Changing a small three-helix binder against a NUDIX protein, one mutant at a time

The target is a NUDIX domain-containing protein from a Chloroflexota bacterium, and the sequence below may be one domain of it. NUDIX proteins are a large family, many of which hydrolyse nucleotide-like molecules.

Target sequence: MVEPVNSIAEVCPPPRIRVISLALIRRPSTGGWLAVRGEDARKGEVFYRPAGGGVEFGESSQDAVCREMMEEFGALVQPVRLMGTSENIFTYMGNTGHEIVFLWECRFVDERFYALDEIVSADDDGNRAPAHWIDPDDLAARGIPLYPDGLPELLKKVIEA

The site discussed here combines several kinds of surface. One helix supplies Asp63, Cys66, Arg67, Met70, Glu71, Glu72 and Phe73, so acidic, basic and greasy side chains lie close together. Nearby are Leu76, Val77, Gln78 and Pro79, then Val109 and Asp110, a short helical stretch with Arg112 and Phe113, and a loop running from Ser121 to Asp124.

The binder is a 63-residue miniprotein with three helices. The starting design had no reliably predicted position on the target.

Starting binder sequence: MSAEDFLNLMFAPYIDEDERRRFRDAAEEYADEDLDSETRRELRRELREIFREAMERKRRGRR

This is the structural model for those sequences.
């Protein structure tokens, strides 16, 4: 008797909590903060968010922010301090997202990056959005969110300290 | 702080002198505003590979 063997595991994983590490980089000349523009067509929303990405298994959030900046922009950054953490539960393109976010103050090692008004993604396919320097007060006045929630308030506290 | 000094601080036992030299040279050229897109992609690939290998060695050495 030969039974069919279903060796293919179900690969429809449940939604999961992601751990994210983001770089908070301030432009010395203007005081602007580095951010990437995003869009959610389902909400009709344009937003900004610092650059960064997922923390990998066995990786600290400090190392992750350095890796992500190298991967995204070909840029070495020095993490300076962990400014805070955030729990971010949101909807994006109709799906629920759930993230634990580490917010690392960083500086570019090569100061020539501060002179660029736009920092181009390092991806070969050219589909990645570039980074720009933003003013949180200007975004707020224009009704454009700067995510994760609470980041504008955190940035004000960093400056006051 | 130079790129080489930072790499030493971050990766010292996990990156050798040849890799540091290659990284420094690539990083210096990569910052050129007039670089053509093909050369920029090649330099980025090299920077990422050196960084990725050093980071992987660091993860293994600290786990």
């Amino acid at each position: 008797m030969v039974e069919p063997v279903n060796s293919i595991a179900e690969v429809c994983p449940p939604p999961r909590i992601r751990v994210i590490s983001l770089a908070l980089i301030r432009r010395p000349s203007t005081g602007g903060w580095l951010a990437v523009r995003g869009e959610d067509a389902r909400k009709g929303e344009v937003f900004y968010r610092p650059a960064g990405g997922g923390v990998e298994f066995g990786e600290s959030s400090q190392d992750a922010v350095c890796r992500e900046m190298m991967e995204e922009f070909g840029a070495l950054v020095q993490p300076v301090r962990l400014m805070g953490t955030s729990e971010n539960i949101f909807t994006y393109m109709g799906n629920t997202g759930h993230e634990i976010v580490f917010l690392w103050e960083c500086r570019f090692v090569d100061e020539r990056f501060y002179a660029l008004d736009e920092i181009v993604s390092a991806d070969d396919d050219g589909n990645r959005a570039p980074a720009h320097w933003i003013d949180p007060d200007d975004l707020a006045a224009r009704g454009i969110p700067l995510y994760p929630d609470g980041l504008p308030e955190l940035l004000k506290k960093v400056i006051e300290a | 702080m130079s790129a080489e000094d930072f790499l030493n601080l971050m990766f010292a036992p996990y990156i050798d002198e040849d890799e540091r030299r290659r990284f420094r040279d690539a990083a210096e050229e990569y910052a050129d505003e007039d670089l053509d897109s093909e050369t920029r992609r090649e330099l980025r690939r090299e920077l990422r590979e050196i960084f990725r290998e050093a980071m992987e060695r660091k993860r293994r050495g600290r786990r």

The structures are computer models, and every verdict on binding is likewise an estimate calculated from the predicted interfaces; nothing here has been measured. Each mutant was compared with the best design so far, and its changes were kept only if it ranked better.

The first mutant paired Glu28Tyr, in helix 2, with Lys58Arg, in helix 3. For this binder, the pair was predicted to be binding-neutral, so neither change was kept. Neither position had a dependable modelled contact before or after, so the structures cannot explain the result. Lys58Arg keeps a positive charge, while Glu28Tyr swaps a negative charge for an aromatic ring.

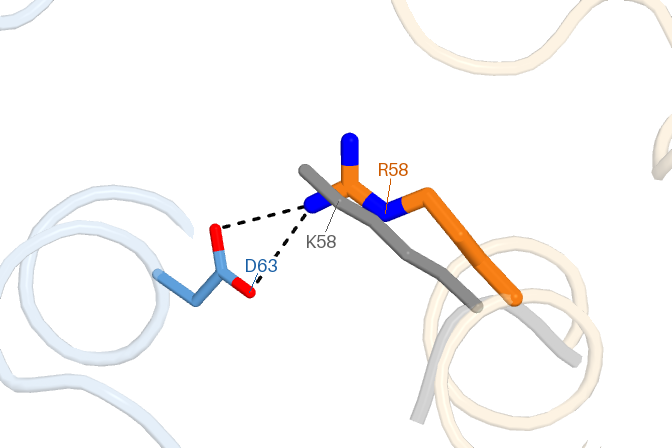
Close-up of Lys58Arg near the target's Asp63, with the old side chain in gray, the new one in orange and the target's residues in blue. Dashes in these pictures mark polar contacts in a single prediction; some don't hold up in repeat predictions, and the text doesn't count them.

The next mutant carried Arg59Asp, near the end of helix 3. Basically, this change pushed predicted binding downward, and the best design so far stayed as it was. It turns a long, positive side chain into a short, negative one. The site has several acidic residues, so the reversed charge may have been unwelcome, but with no trustworthy pose on either side, that is only a guess.

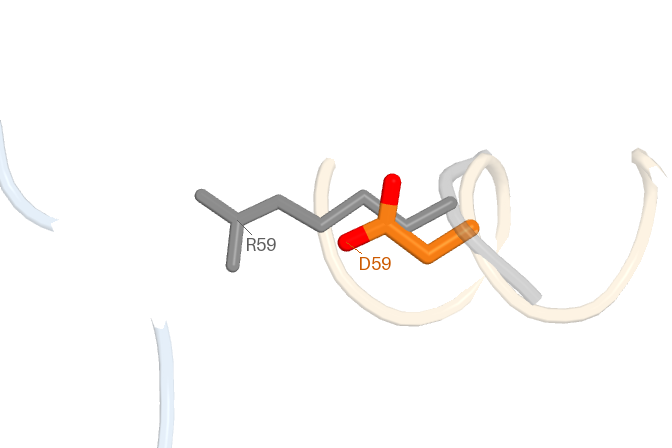
Close-up of Arg59Asp, with the old binder laid onto the new pose and no target residue close enough to be drawn.

Ala31Val came next, in the loop after helix 2. The change made the binder bind the target better, according to the prediction, and it was carried forward. Ala31 had no reliable placement, whereas Val31 was modelled against the target's Arg112 and Phe113. Valine offers more nonpolar surface than alanine, which probably suits the ring of Phe113.

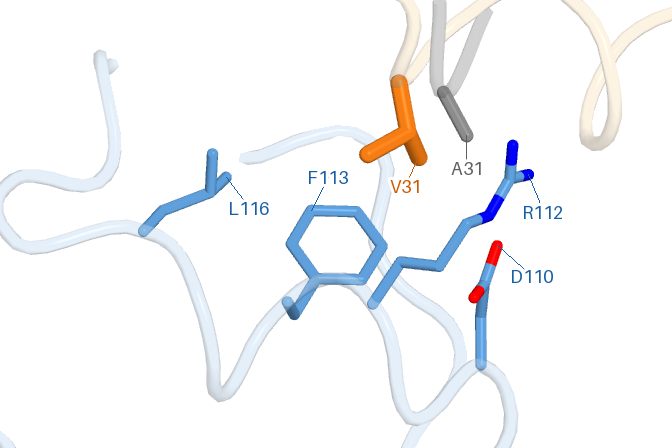
Close-up of Ala31Val with the target's Asp110, Arg112, Phe113 and Leu116.

Arg48Ile followed, in the middle of helix 3. The Arg48Ile variant probably binds more strongly, by the computed ranking, and became the best design so far. Arg48 had lain against Met70 and Glu71 and hydrogen-bonded to the backbone of Glu71. Ile48 gave up that hydrogen bond but kept both neighbors. A nonpolar side chain may simply be a better partner for Met70.

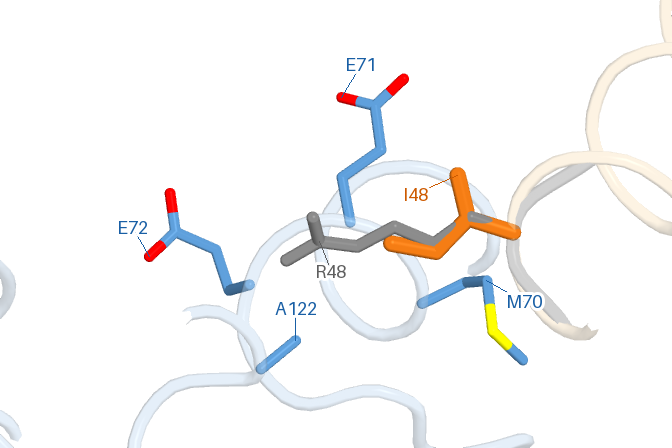
Close-up of Arg48Ile with the target's Met70, Glu71, Glu72 and Ala122.

The next change was Arg44Lys, one turn earlier in helix 3. For this binder, Arg44Lys was predicted to help binding, and it was kept. Arg44 had touched only Ala122. Lys44 held that contact, added Phe73 and Gly74, and hydrogen-bonded to the backbone of Glu72. The positive charge was there all along, so the gain more likely reflects the fuller set of contacts.

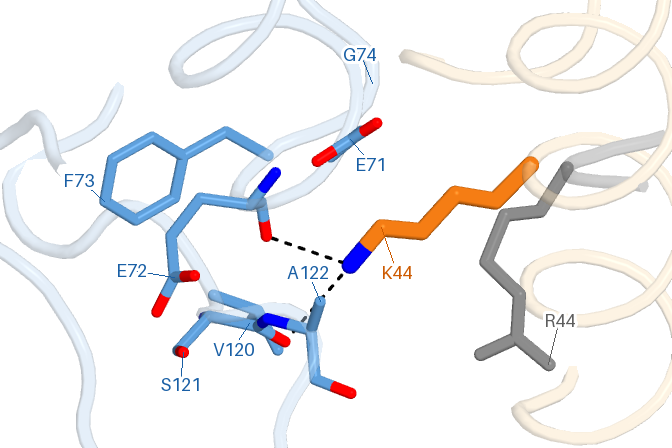
Close-up of Arg44Lys with the target's Glu71, Glu72, Phe73, Gly74, Val120, Ser121 and Ala122.

Then came Phe51His, also in helix 3. Basically, it pushed predicted binding downward, and Phe51 was retained. The phenylalanine had nestled among Cys66, Arg67, Met70 and Leu76; the histidine kept only Met70. Elsewhere, the binder's Met10 lost Cys66 and its Arg59 lost a salt bridge with Glu56, while Met55 gained contact with Arg67. Histidine is more polar than phenylalanine, which probably fits this largely greasy pocket less well.

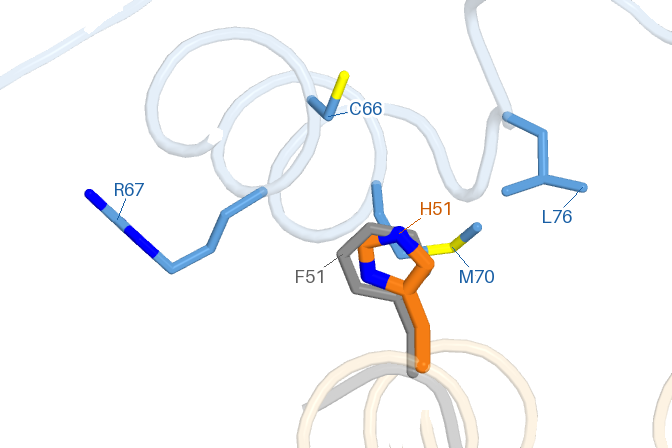
Close-up of Phe51His with the target's Cys66, Arg67, Met70 and Leu76.

Phe23Leu tested another aromatic residue, this one in helix 2. The change made the binder bind the target far worse in the prediction, and it was dropped. Phe23 had touched Met70 and Leu76, and Leu23 reached only Leu76. The surroundings shifted too: Glu28 lost its salt bridge with Arg112, and Tyr30 lost a hydrogen bond to the backbone of Phe73. Phe6 left Leu76 for Val77 and Pro79, and Tyr30 gained Ala122. Leucine is nonpolar but has no ring, so greasiness alone was apparently not enough here.

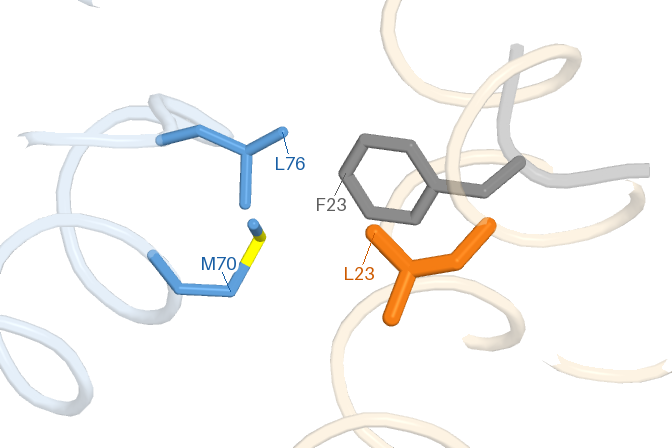
Close-up of Phe23Leu with the target's Met70 and Leu76.

The next mutant combined Ala27Asn, in helix 2, with Glu33Pro, in the loop that follows. The double variant probably binds more strongly, as modelled, and both changes were carried forward. Residue 27 kept its backbone hydrogen bond to Arg112, and the new asparagine added one to Asp110, a reasonable match for a polar side chain. Glu33 had made only slight contact with Leu116, and Pro33 made none that lasted. The two changes arrived together, so neither can claim the gain.

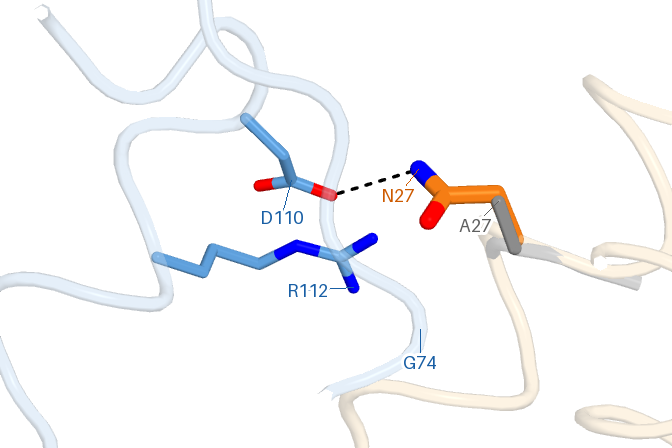
Close-up of Ala27Asn with the target's Gly74, Asp110 and Arg112.

Ala12Gly and Leu35Val were then made together, each in a loop. For this binder, the pair was predicted to help binding, and both were kept. Neither position had a lasting contact with the target, before or after. The model even lost two contacts elsewhere: the backbone hydrogen bond from Asn27 to Arg112, and a salt bridge between the binder's Arg62 and Asp63. The contacts therefore do not explain the improvement.

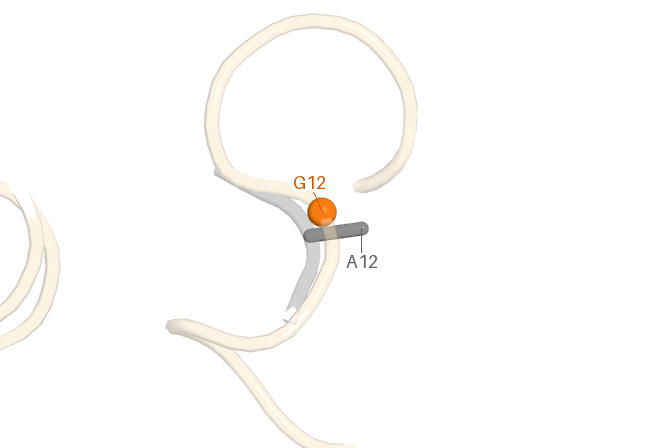
Close-up of Ala12Gly, with no target residue close enough to be drawn.

Three changes came next: Phe6Met in helix 1, Val31Leu in the loop after helix 2, and Leu47Met in helix 3. Basically, the trio pushed predicted binding upward, and all three were kept. Met6 held the same neighbors as Phe6, namely Leu76, Gln78 and Val109, and Leu31 stayed on Arg112 and Phe113. Met47 settled against Gly74, where Leu47 had made only glancing contact with Met70 and Gly74.

Elsewhere, Met1 gained Gln78, Tyr30 gained Phe113, and Asn27 recovered its backbone hydrogen bond to Arg112. In exchange, Asn27 lost its link to Asp110, Leu7 lost Leu76, and Glu28 lost its salt bridge with Arg112. All three new side chains are nonpolar, like those they replaced, and their separate effects are unknown.

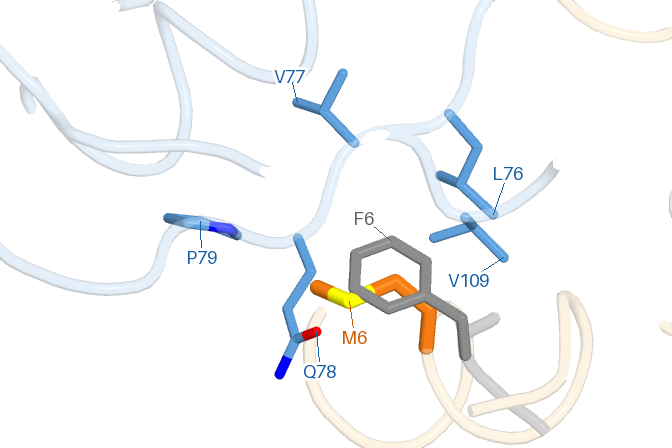
Close-up of Phe6Met with the target's Leu76, Val77, Gln78, Pro79 and Val109.

Arg59Met returned to the end of helix 3. The change made the binder bind the target no differently, by the computed ranking, so Arg59 stayed. Arg59 had formed salt bridges with Glu56 and Glu59 but also sat near the like-charged Arg67. Met59 lost all of these charge effects and rested on Gly58 and Glu59. Losing the attraction and the repulsion together may have roughly balanced out.

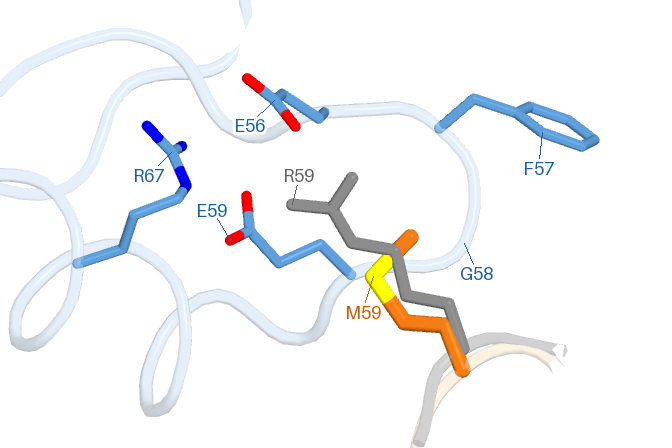
Close-up of Arg59Met with the target's Glu56, Phe57, Gly58, Glu59 and Arg67.

Arg52Ala came next, in the same helix. The Arg52Ala variant probably binds as strongly, according to the prediction, and was not adopted. Arg52 had bridged Glu56 and Glu71 while lying close to Arg67, another positive charge. Ala52 made no lasting contact at all. As at position 59, favorable and unfavorable charge effects disappeared together, which could account for the tie.

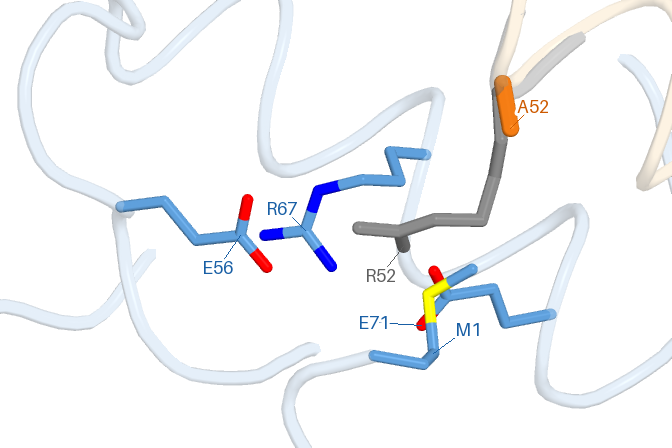
Close-up of Arg52Ala with the target's Met1, Glu56, Arg67 and Glu71.

Asn27Ala then put alanine back at position 27 in helix 2. For this binder, the change was predicted to be binding-neutral, and Asn27 remained. In the best design so far, the asparagine side chain no longer bonded to Asp110; what remained was the backbone hydrogen bond to Arg112, and Ala27 kept it. That probably explains why so little changed. Leu7 also regained contact with Leu76.

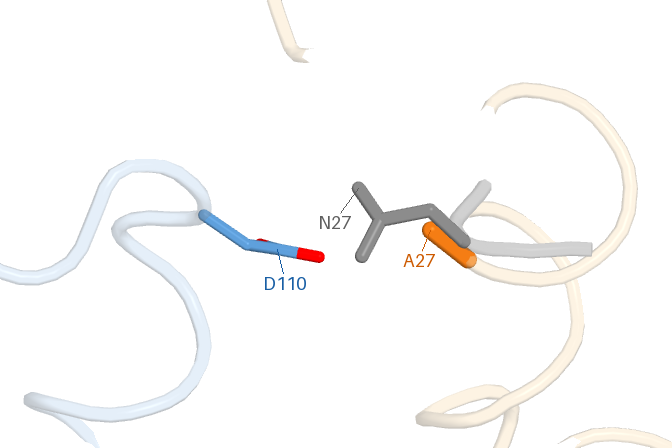
Close-up of Asn27Ala with the target's Asp110.

Phe51Ala revisited the aromatic residue in helix 3. Basically, it pushed predicted binding sharply downward, and Phe51 was kept again. Phe51 had been touching Cys66, Arg67 and Met70. With alanine, the model no longer placed this position reliably against the target. Removing such a large nonpolar side chain probably cost much of the greasy contact.

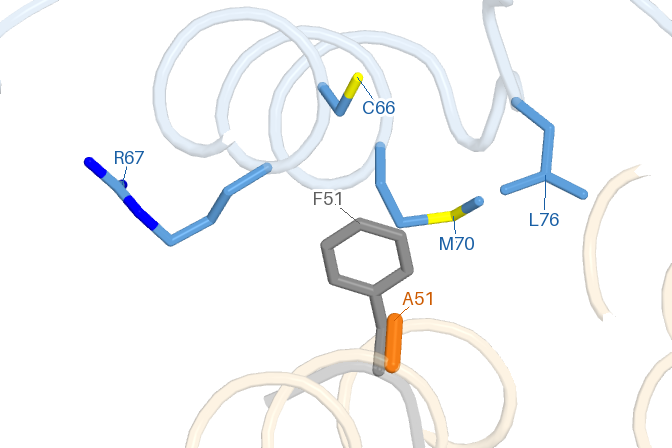
Close-up of Phe51Ala with the target's Cys66, Arg67, Met70 and Leu76.

Met10Leu was a swap in helix 1. The change made the binder bind the target no differently, as modelled, and Met10 stayed. Met10 had touched Asp63 and Cys66, and Leu10 kept only Cys66. Both side chains are nonpolar, so losing the contact with charged Asp63 may have mattered little.

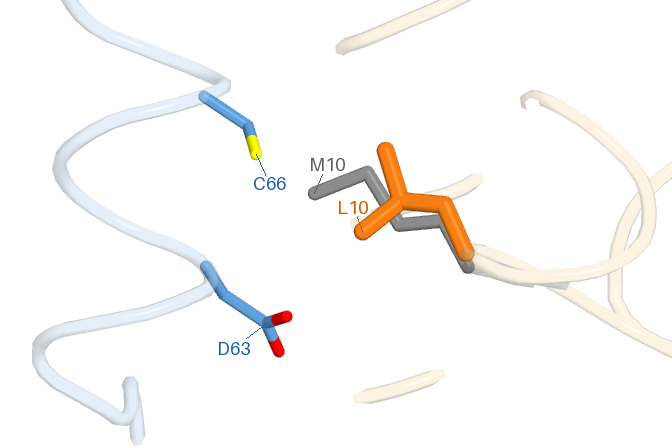
Close-up of Met10Leu with the target's Asp63 and Cys66.

Lys58Asn followed, near the end of helix 3. The Lys58Asn variant probably binds less strongly, by the computed ranking, so Lys58 was retained. Lys58 had formed a salt bridge with Asp63, and Asn58 made no lasting contact. Asparagine has no charge to offer Asp63, a likely reason for the drop. Met10 also lost Asp63 and Met1 lost Gln78, although Leu7 gained Leu76 and Met55 gained Arg67.

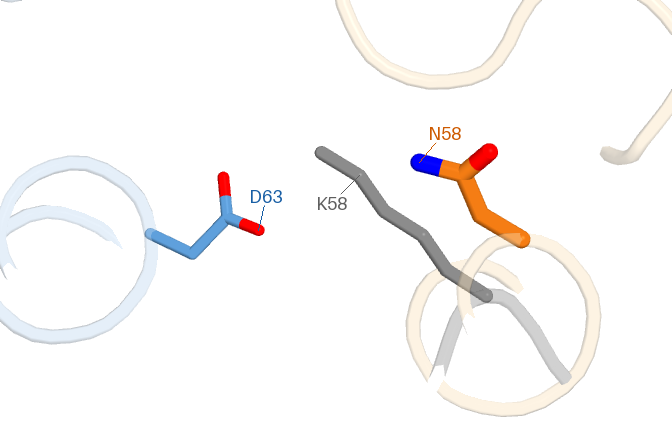
Close-up of Lys58Asn with the target's Asp63.

Ala3Glu changed a residue early in helix 1. For this binder, Ala3Glu was predicted to hinder binding, and it was set aside. Ala3 had only brushed Leu76 and Val109. Glu3 touched both more fully, and Leu7 gained Leu76, but the new negative charge sat close to Asp110. Repulsion between the two acids probably outweighed the added contact.

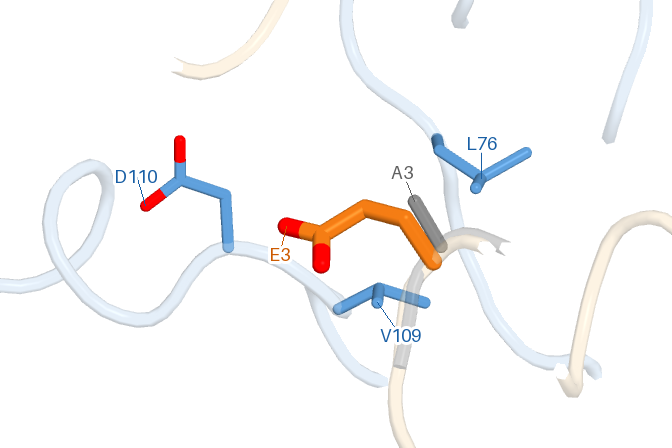
Close-up of Ala3Glu with the target's Leu76, Val109 and Asp110.

Arg40Thr and Met47Leu were made together in helix 3. Basically, the pair pushed predicted binding downward, and neither was kept. Arg40 had rested on Ala122, and Thr40 made no lasting contact. Met47 had lain against Gly74, while Leu47 only grazed Gly74 and Met70. Tyr30 lost Phe73 and Ala122 but gained a hydrogen bond to the backbone of Gly74. Asn27 gained one to Asp110, Met55 gained Arg67, and Met10 lost Asp63. The shorter side chains may have covered the target less well, but the pair cannot show which change mattered more.

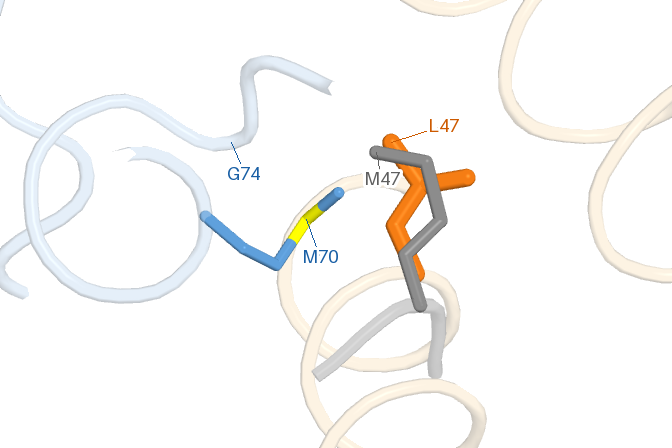
Close-up of Met47Leu with the target's Met70 and Gly74.

The overall best was therefore the design with Phe6Met, Ala12Gly, Ala27Asn, Ala31Leu, Glu33Pro, Leu35Val, Arg44Lys, Leu47Met and Arg48Ile relative to the start. It ranked far better than the starting design, and its interface was predicted with confidence.

Final binder sequence: MSAEDMLNLMFGPYIDEDERRRFRDANEEYLDPDVDSETRRELKREMIEIFREAMERKRRGRR

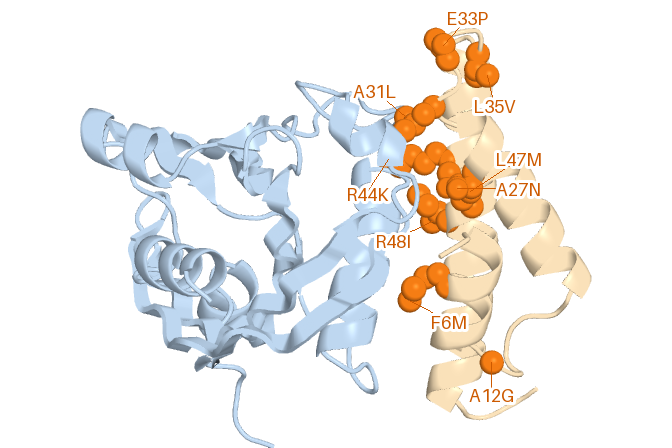
The whole final complex, with the target in pale blue, the binder in pale orange and the side chains that differ from the start as orange spheres.

What does this target want from a binder? Above all, the predictions favor aromatic side chains at positions 23 and 51, set against the greasy patch around Met70. Leucine at 23 and alanine at 51 were both far worse, and histidine at 51 was worse too. Position 48, beside Met70 and Glu71, favored isoleucine over arginine. Position 31, facing Arg112 and Phe113, favored valine over alanine; leucine also appears there in the best design, but it arrived with two other changes.

Charge matters in particular places. Lysine is favored at 44, where the final model shows it meeting Asp123, Ser121 and the backbone of Glu71 and Glu72. Lysine at 58 pairs with Asp63, and asparagine there did worse. Arginine at 58 was tried only alongside another change, before there was a dependable pose, so it remains an open option. Not every salt bridge earns its place, though: Arg52 could become alanine, and Arg59 methionine, with little predicted change.

Other positions look flexible. Methionine and leucine ranked about equally at 10, as did asparagine and alanine at 27. Methionine at 6 and 47 belongs to the best design, but its separate value was never isolated. Tyr30 touches several target residues in the final model, yet it was never varied.

The predictions advise against adding negative charge at position 3, near Asp110, or at position 59, and against trimming the two key phenylalanines. Changes away from the interface, such as those at 12 and 35, can also coincide with a better ranking for reasons the contacts do not reveal.